# Walking a Minibinder Across a Band 7 Domain

The target is a Band 7 domain-containing protein from Elysia, and the binder is a 77-residue minibinder.

Target sequence: MGFETCGPDEVLVVSGCCHEHSRFISNGRVFVWPSIQQVQRLPANLMTLSVENLKAHSKNGIQVSVLGVAEVKICKNVQDILRVAAENCLGKTEEQIGNILREIVQGHQRAVIGAMNIEDIYCDRKKFSLAVFEQASNDVINMGFQLVSFKVENVLDEEGYLMARKAERARNEATQH

Starting binder sequence: GMTLEEALEELIKAAEANLGSPEDSIAWVRDRAKEISEELKGGNSEDEEFEFAEEIIFLAPLLRLLVRMKRRRRRNQ

Predicted structure:
Amino acid sequence: MGFETCGPDEVLVVSGCCHEHSRFISNGRVFVWPSIQQVQRLPANLMTLSVENLKAHSKNGIQVSVLGVAEVKICKNVQDILRVAAENCLGKTEEQIGNILREIVQGHQRAVIGAMNIEDIYCDRKKFSLAVFEQASNDVINMGFQLVSFKVENVLDEEGYLMARKAERARNEATQH
Amino acid sequence: GMTLEEALEELIKAAEANLGSPEDSIAWVRDRAKEISEELKGGNSEDEEFEFAEEIIFLAPLLRLLVRMKRRRRRNQ
Repeated sequence: MGFETCGPDEVLVVSGCCHEHSRFISNGRVFVWPSIQQVQRLPANLMTLSVENLKAHSKNGIQVSVLGVAEVKICKNVQDILRVAAENCLGKTEEQIGNILREIVQGHQRAVIGAMNIEDIYCDRKKFSLAVFEQASNDVINMGFQLVSFKVENVLDEEGYLMARKAERARNEATQH
Repeated sequence: GMTLEEALEELIKAAEANLGSPEDSIAWVRDRAKEISEELKGGNSEDEEFEFAEEIIFLAPLLRLLVRMKRRRRRNQ
């Protein structure tokens, strides 16, 4: 145990009886006293999360499925928030951390789907993406992470509602003399 | 609606109202908001402006959390 090093893709969290607060090491070295101090490694790389909501109901009650992609990373530049991340990530693998963050974003994506008509979700994807981003950012920061981006990959109109409505309008317009 | 510049000005004002020491995490938020404000002056693509909007949306809840944590620490000390 002794000297520990970390690269740019992780942060070392050193804790133990010699410090009242954890120390954070970013891209460097630290000596860790064996049996007295503990080391926790936090992922500092950009994490890409697939966020799915299948057969969710829009505001106007239509089933829609949305595939989003979120990019998250730890807030390396703000030590107060690094401490939050260390506390929330203690004893968890990168996969487990990613799943927690995915669930947070997924819940907000579902909430935004329920707050918007299917037409806006399908046709105004920037509005939808920003709504999800804003809501999810409020909770992701409480985990000590930054939501860097959120983009919609795909929107599926499960009921064919938009096509059926287009056909209905075409028939209505054709009824005039 | 509020322009990106207006959102940045409010963010900077809120951060400055809550500054303590020069090494304050809130100072980092203020400084980053000022950097974005300067970059916006230099003519930007639509994609660049969207990325700035995302970062501003991130900085707001970050600042709120930092202010809450700072107030909690003062009460506990």

Every structure and every binding outcome described here is a model's prediction, so experiments might tell a different story.

## Candidate 1: E46R and L62F

Both substitutions fall on the binder's third helix. In the starting design, Glu46 forms a salt bridge with the target's Lys126, and Leu62 rests against the target's Ile81 and Ile141.

This candidate is predicted to bind much more weakly, so the starting design remains the working design. The model no longer places either new side chain with confidence. One likely factor is charge: Arg46 would set a positive group near the positive Lys126. Phe62 is also bulkier than leucine, and the two effects cannot be separated.

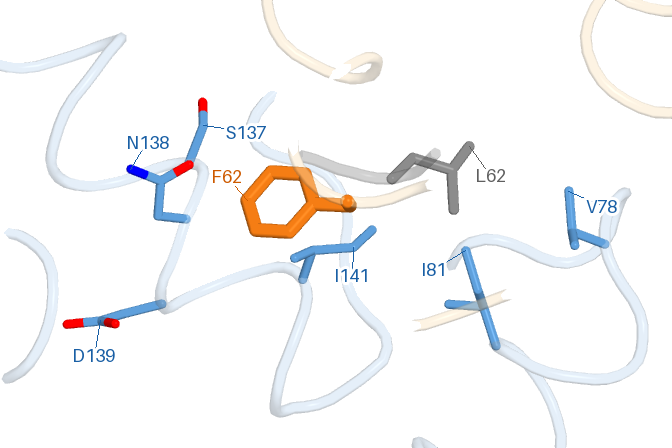
Close-up of L62F, with the old side chain in gray, the new one in orange, and target residues including Ile81, Ser137 and Ile141 in blue. Each close-up shows one of several predicted models, with close polar atoms joined by dashes; some don't hold up in repeat predictions, and the text doesn't count them.

## Candidate 2: G1S and E54L

Gly1 lies in a loop at the start of the binder and has no lasting contact with the target. Glu54, on the third helix, sits against the target's Phe133 and Ser149.

The pair is predicted to bind more tightly, and it becomes the working design. Ser1 still makes no lasting contact. Leu54 keeps Phe133 but gives up Ser149, while the binder's Ser25, on the second helix, now also rests against the target's Asp80. These shifts are too mixed to explain the gain, and neither substitution can claim it alone.

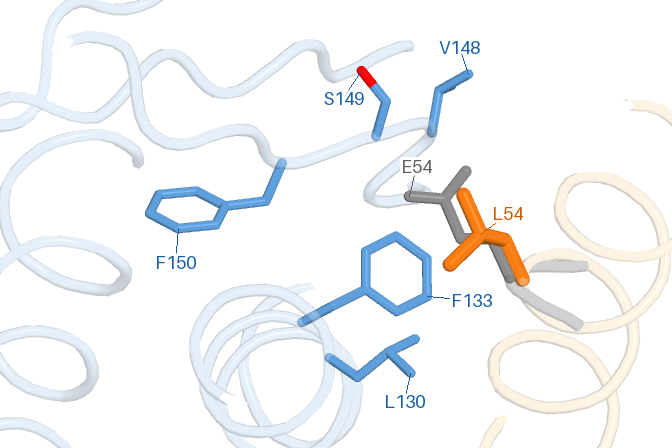
Close-up of E54L beside the target's Phe133, Ser149 and neighboring residues.

## Candidate 3: L54E and M69L

The first substitution restores the original glutamate at position 54, where Leu54 now touches the target's Phe133. The second changes Met69, further along the same helix, which lies against the target's Asp80 and Val84.

Together they are predicted to bind more weakly, and the working design is unchanged. Glu54 still meets Phe133, but Leu69 reaches only Val84, perhaps because leucine is shorter than methionine. Elsewhere, the binder's Phe50 loses its contact with Lys126, while Arg73 gains a salt bridge with Asp80. Which substitution does the harm is not resolved.

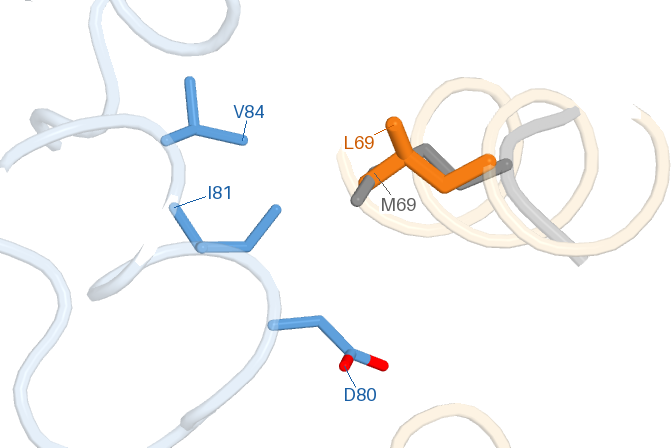
Close-up of M69L near the target's Asp80, Ile81 and Val84.

## Candidate 4: W28F, L54F and R73K

Trp28, on the binder's second helix, covers the target's Asn77 and Val78. On the third helix, Leu54 touches Phe133, and Arg73 makes only faint contact with Asp80.

No real change in binding is predicted, so the working design carries on as before. Phe28 holds the same two neighbors as tryptophan did. Phe54 spreads over Leu130, Phe133 and Ser149, and Lys73 forms a salt bridge with Asp80. Ser25, however, loses its packing against Asp80. Phenylalanine probably keeps enough nonpolar surface to stand in for tryptophan here, but the added contacts bring no predicted benefit overall.

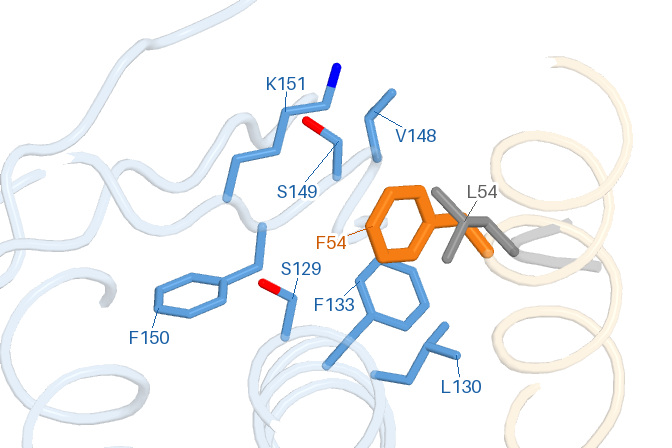
Close-up of L54F among target residues including Leu130, Phe133 and Ser149.

## Candidate 5: P61Y, R64Y and L66M

All three positions are on the third helix. Pro61 lies against the target's Asn138, Arg64 hydrogen-bonds to that same residue, and Leu66 rests against Val78 and Ile81.

With all three replaced, the candidate is predicted to bind much more weakly, and it is set aside. None of the new side chains has a placement the model trusts. Tyrosine is far larger than proline, so crowding at position 61 is one plausible cause; the loss of Arg64's hydrogen bond is another.

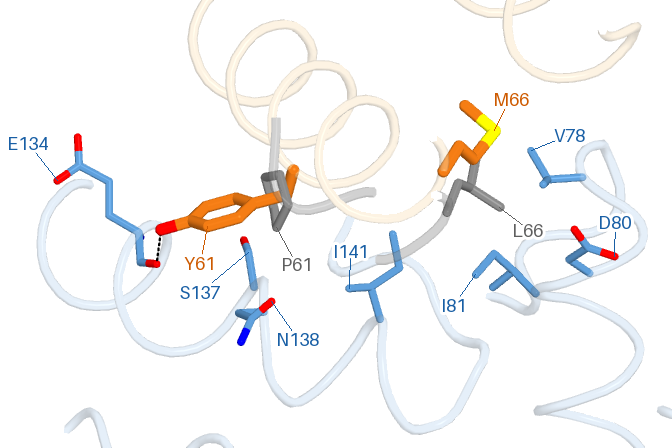
Close-up of P61Y and L66M, with target residues including Val78, Ile81, Ser137 and Asn138.

## Candidate 6: E46D and F50V

In the working design, Glu46 comes only lightly near the target's Lys126. Phe50, one turn along the third helix, covers Lys126 and Leu130.

This version is predicted to bind much more weakly, leaving the working design in place. The model gives no reliable position for Asp46 or Val50. Both replacements are smaller than the residues they replace, so each may fall short of its former neighbors, but the pair does not show which loss matters more.

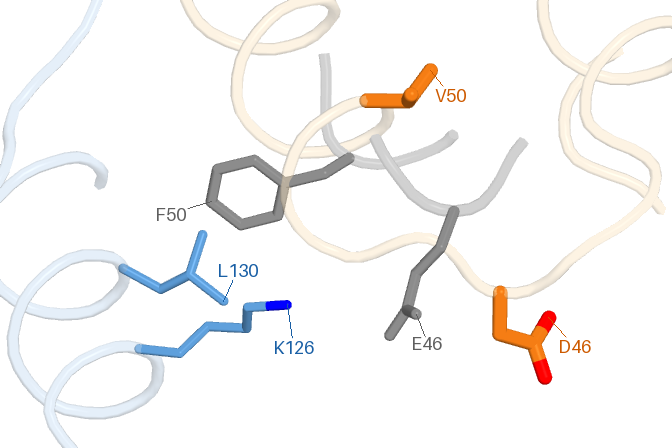
Close-up of E46D and F50V, laid onto the earlier design's pose, near the target's Lys126 and Leu130.

## Candidate 7: F50D and L66N

Here Phe50, against Lys126 and Leu130, becomes a charged residue, and Leu66, against Val78 and Ile81, becomes a polar one.

The candidate is predicted to bind much more weakly, and the working design stands. Neither new residue is confidently placed. A likely reason is polarity: both substitutions remove nonpolar side chains that face nonpolar parts of the target.

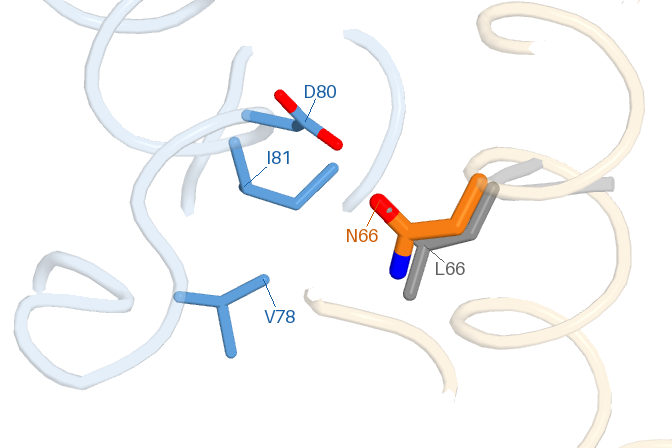
Close-up of L66N by the target's Val78, Asp80 and Ile81.

## Candidate 8: F50L and R68K

Phe50 is altered again, this time to another nonpolar residue. Arg68, also on the third helix, has only a slight contact with the target's Asn142.

Binding is predicted to be about the same, so nothing is carried forward. Leu50 keeps a light touch on Leu130 and loses Lys126, while Lys68 has no lasting contact. Leucine's nonpolar character may be enough to keep position 50 compatible with Leu130.

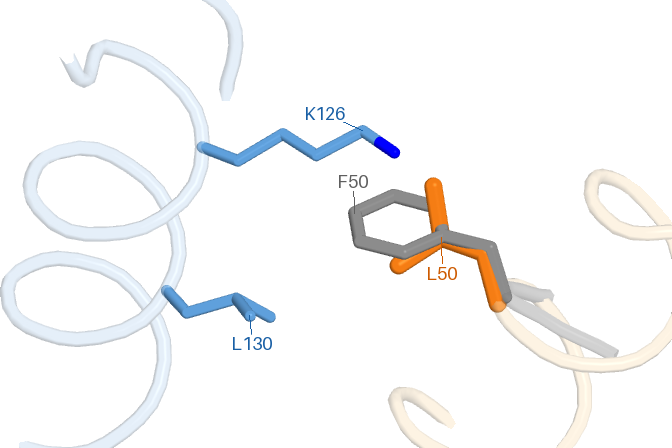
Close-up of F50L near the target's Lys126 and Leu130.

## Candidate 9: F58I and L62Y

Phe58 sits against the target's Cys75 and Gln146, and Leu62 against Ile81 and Ile141. Both are on the third helix.

The double substitution is predicted to bind much more weakly, and the working design is kept. The model cannot settle where Ile58 or Tyr62 would go. Tyrosine is larger than leucine and carries a polar hydroxyl, which may suit the two isoleucines poorly, although the loss of Phe58's aromatic ring could contribute too.

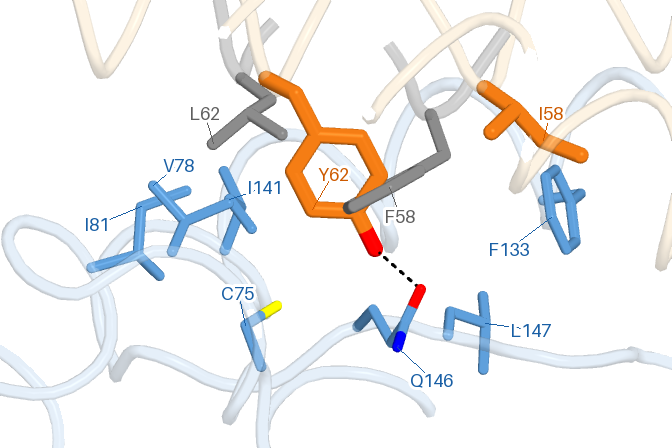
Close-up of F58I and L62Y, with target residues including Cys75, Ile81, Ile141 and Gln146.

## Candidate 10: S25V and L66N

Ser25, on the second helix, both hydrogen-bonds to and rests against the target's Asp80. L66N returns, again replacing a leucine that covers Val78 and Ile81.

This combination is predicted to bind much more weakly, and the working design does not change. Neither replacement has a dependable modelled position. Valine's side chain cannot form the hydrogen bond that Ser25 makes, and Asn66 again puts a polar group by nonpolar neighbors, so either could be to blame.

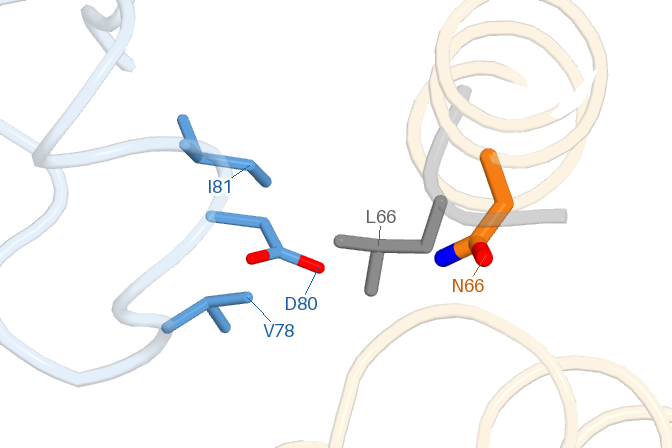
Close-up of L66N in this second pairing, beside the target's Val78, Asp80 and Ile81.

## Candidate 11: L66F and M69S

Leu66 covers Val78 and Ile81, and Met69 lies against Asp80 and Val84. One substitution adds bulk; the other removes most of a side chain.

The result is predicted to bind much more weakly, and the working design holds its place. Where Phe66 and Ser69 would sit is uncertain. Ser69 is probably too short to replace methionine's reach, while Phe66 may be too large for its site, and the pair leaves both possibilities open.

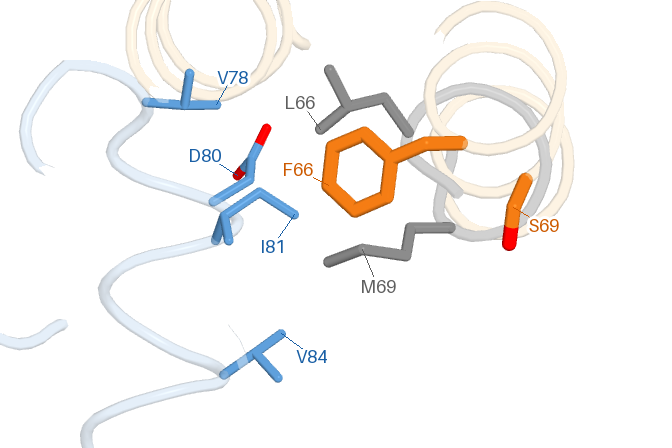
Close-up of L66F and M69S, laid onto the earlier design's pose, with the target's Val78, Asp80, Ile81 and Val84.

## Candidate 12: P61S and L66V

Pro61 touches the target's Asn138, and Leu66 again covers Val78 and Ile81. Both replacements are smaller than most tried at these positions.

Predicted binding is essentially level with that of the working design, which therefore stays. Ser61 hydrogen-bonds to Ser137 and Asn138, while Val66 keeps Ile81 but loses Val78. The new polar contacts may offset the lost nonpolar one. There are other small exchanges too: Phe58 gains Ile141, and Ser25 loses its packing against Asp80.

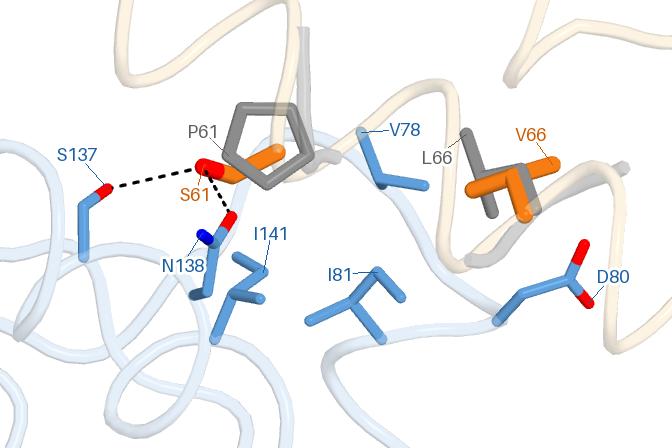
Close-up of P61S and L66V, with target residues including Val78, Ile81, Ser137 and Asn138.

## Candidate 13: W28H, F50D and L62Y

Trp28 covers Asn77 and Val78, Phe50 covers Lys126 and Leu130, and Leu62 sits by Ile81 and Ile141. All three change at once.

The candidate is predicted to bind much more weakly and is not carried forward. No new side chain has a trusted position. Replacing three largely nonpolar surfaces with more polar ones is a likely cause, but the share of each is unknown.

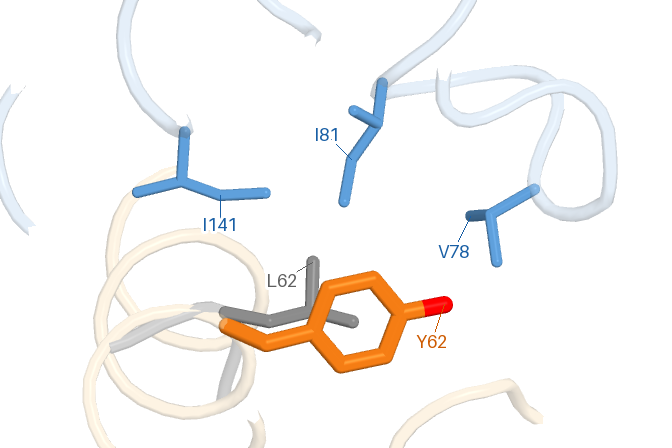
Close-up of L62Y near the target's Val78, Ile81 and Ile141.

## Candidate 14: L62H and R73E

Leu62 faces the target's Ile81 and Ile141. Arg73, near the end of the third helix, lightly contacts Asp80.

This pair is predicted to bind much more weakly, so the working design remains. Both new side chains lack a confident placement. Glu73 would bring a negative charge toward the negative Asp80, and His62 is more polar than the leucine it replaces; either may weaken the fit.

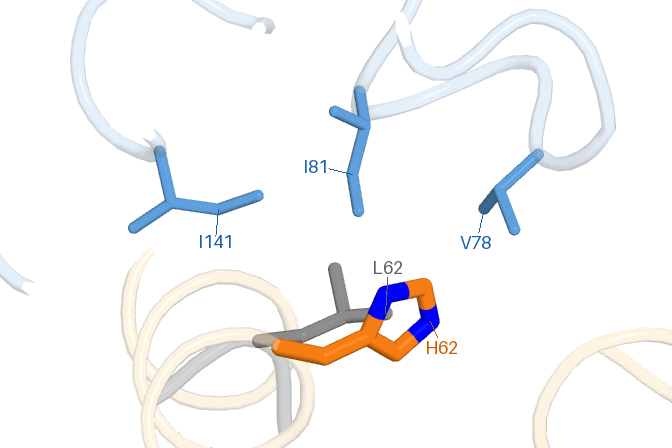
Close-up of L62H near the target's Val78, Ile81 and Ile141.

## Candidate 15: F50Y and P61A

Phe50 rests on Lys126 and Leu130, and Pro61 on Asn138. The first substitution keeps an aromatic ring and adds a hydroxyl; the second leaves a very small side chain.

Tighter binding is predicted, and this candidate becomes the working design. Tyr50 stays on Leu130 but loses Lys126, and Ala61 touches both Ser137 and Asn138. Phe58 gains Ile141, yet Ser25, Leu66 and Met69 each lose a contact. Alanine's small size may ease the fit at position 61, but the contacts alone do not account for the gain.

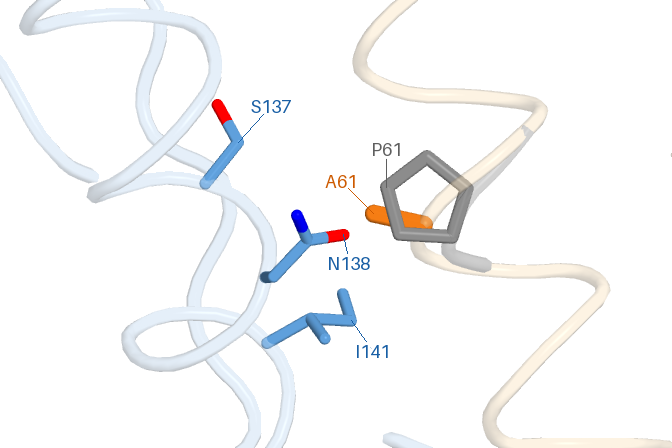
Close-up of P61A near the target's Ser137, Asn138 and Ile141.

## Candidate 16: S25E, W28Y and L54E

On the second helix, Ser25 hydrogen-bonds to Asp80 and Trp28 covers Asn77 and Val78. On the third, Leu54 touches Phe133.

The trio is predicted to bind more tightly and replaces the working design. Glu25 lies against Val78, Gln79 and Asp80 and hydrogen-bonds to the backbone of the latter two, though its charge sits close to Asp80's like charge. Tyr28 keeps both old neighbors and adds a hydrogen bond to Asn77. Glu54 meets Phe133 and Ser149, hydrogen-bonds to the backbone of Phe150, and forms a salt bridge with Lys151. These added polar contacts plausibly help, but they arrive together.

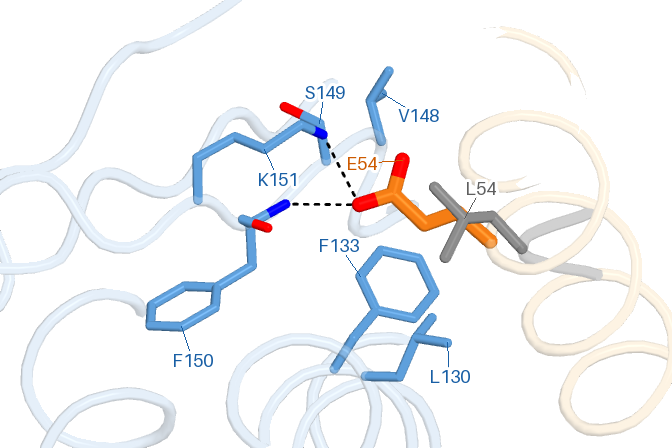
Close-up of L54E, with target residues including Phe133, Ser149, Phe150 and Lys151.

## The overall best design

The last candidate is the overall best, and it is predicted to bind far more tightly than the starting design.

Final binder sequence: SMTLEEALEELIKAAEANLGSPEDEIAYVRDRAKEISEELKGGNSEDEEYEFAEEIIFLAALLRLLVRMKRRRRRNQ

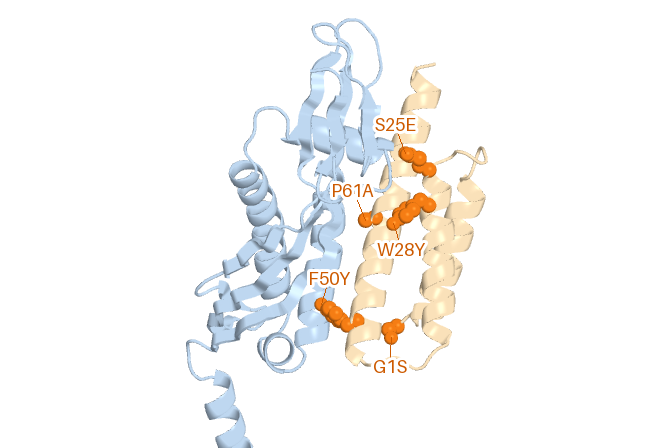
The whole final complex, with the target in pale blue, the binder in pale orange, and the side chains that differ from the start shown as orange spheres.

## What this target wants from a binder

The predictions favor a nonpolar core along the binder's third helix. Leu62 and Leu65 meet the target's Ile81 and Ile141, and Leu66 meets Val78 and Ile81. At position 62, every replacement tried (phenylalanine, tyrosine, histidine) comes with a large predicted loss, always alongside other changes. Position 66 seems to accept valine, but candidates with asparagine, phenylalanine or methionine there fare badly. Phe58 and Met69 also look worth keeping, on thinner evidence.

Position 50 favors a sizeable nonpolar or aromatic side chain near Leu130: leucine holds level and tyrosine appears in a better design, while aspartate and valine appear only in poor ones. Position 61 favors something small, with alanine or serine faring better than tyrosine. Position 28 suits an aromatic ring against Asn77 and Val78; phenylalanine and tyrosine both serve, and histidine is doubtful.

Around this core, charge should complement the target. The predictions favor a negative Glu46 near Lys126 and a positive residue at 73 near Asp80. Position 54 is less settled: leucine and glutamate each appear in improved designs, and glutamate's value may depend on reaching Lys151. Glu25 shows that hydrogen bonds to the target's backbone can accompany a better prediction even with a like charge nearby.

What to avoid, then, is polar or oversized side chains in the leucine core, bulk at position 61, and reversed charges opposite Lys126 or Asp80. Since most substitutions were tested in combination, these are leanings to test one at a time.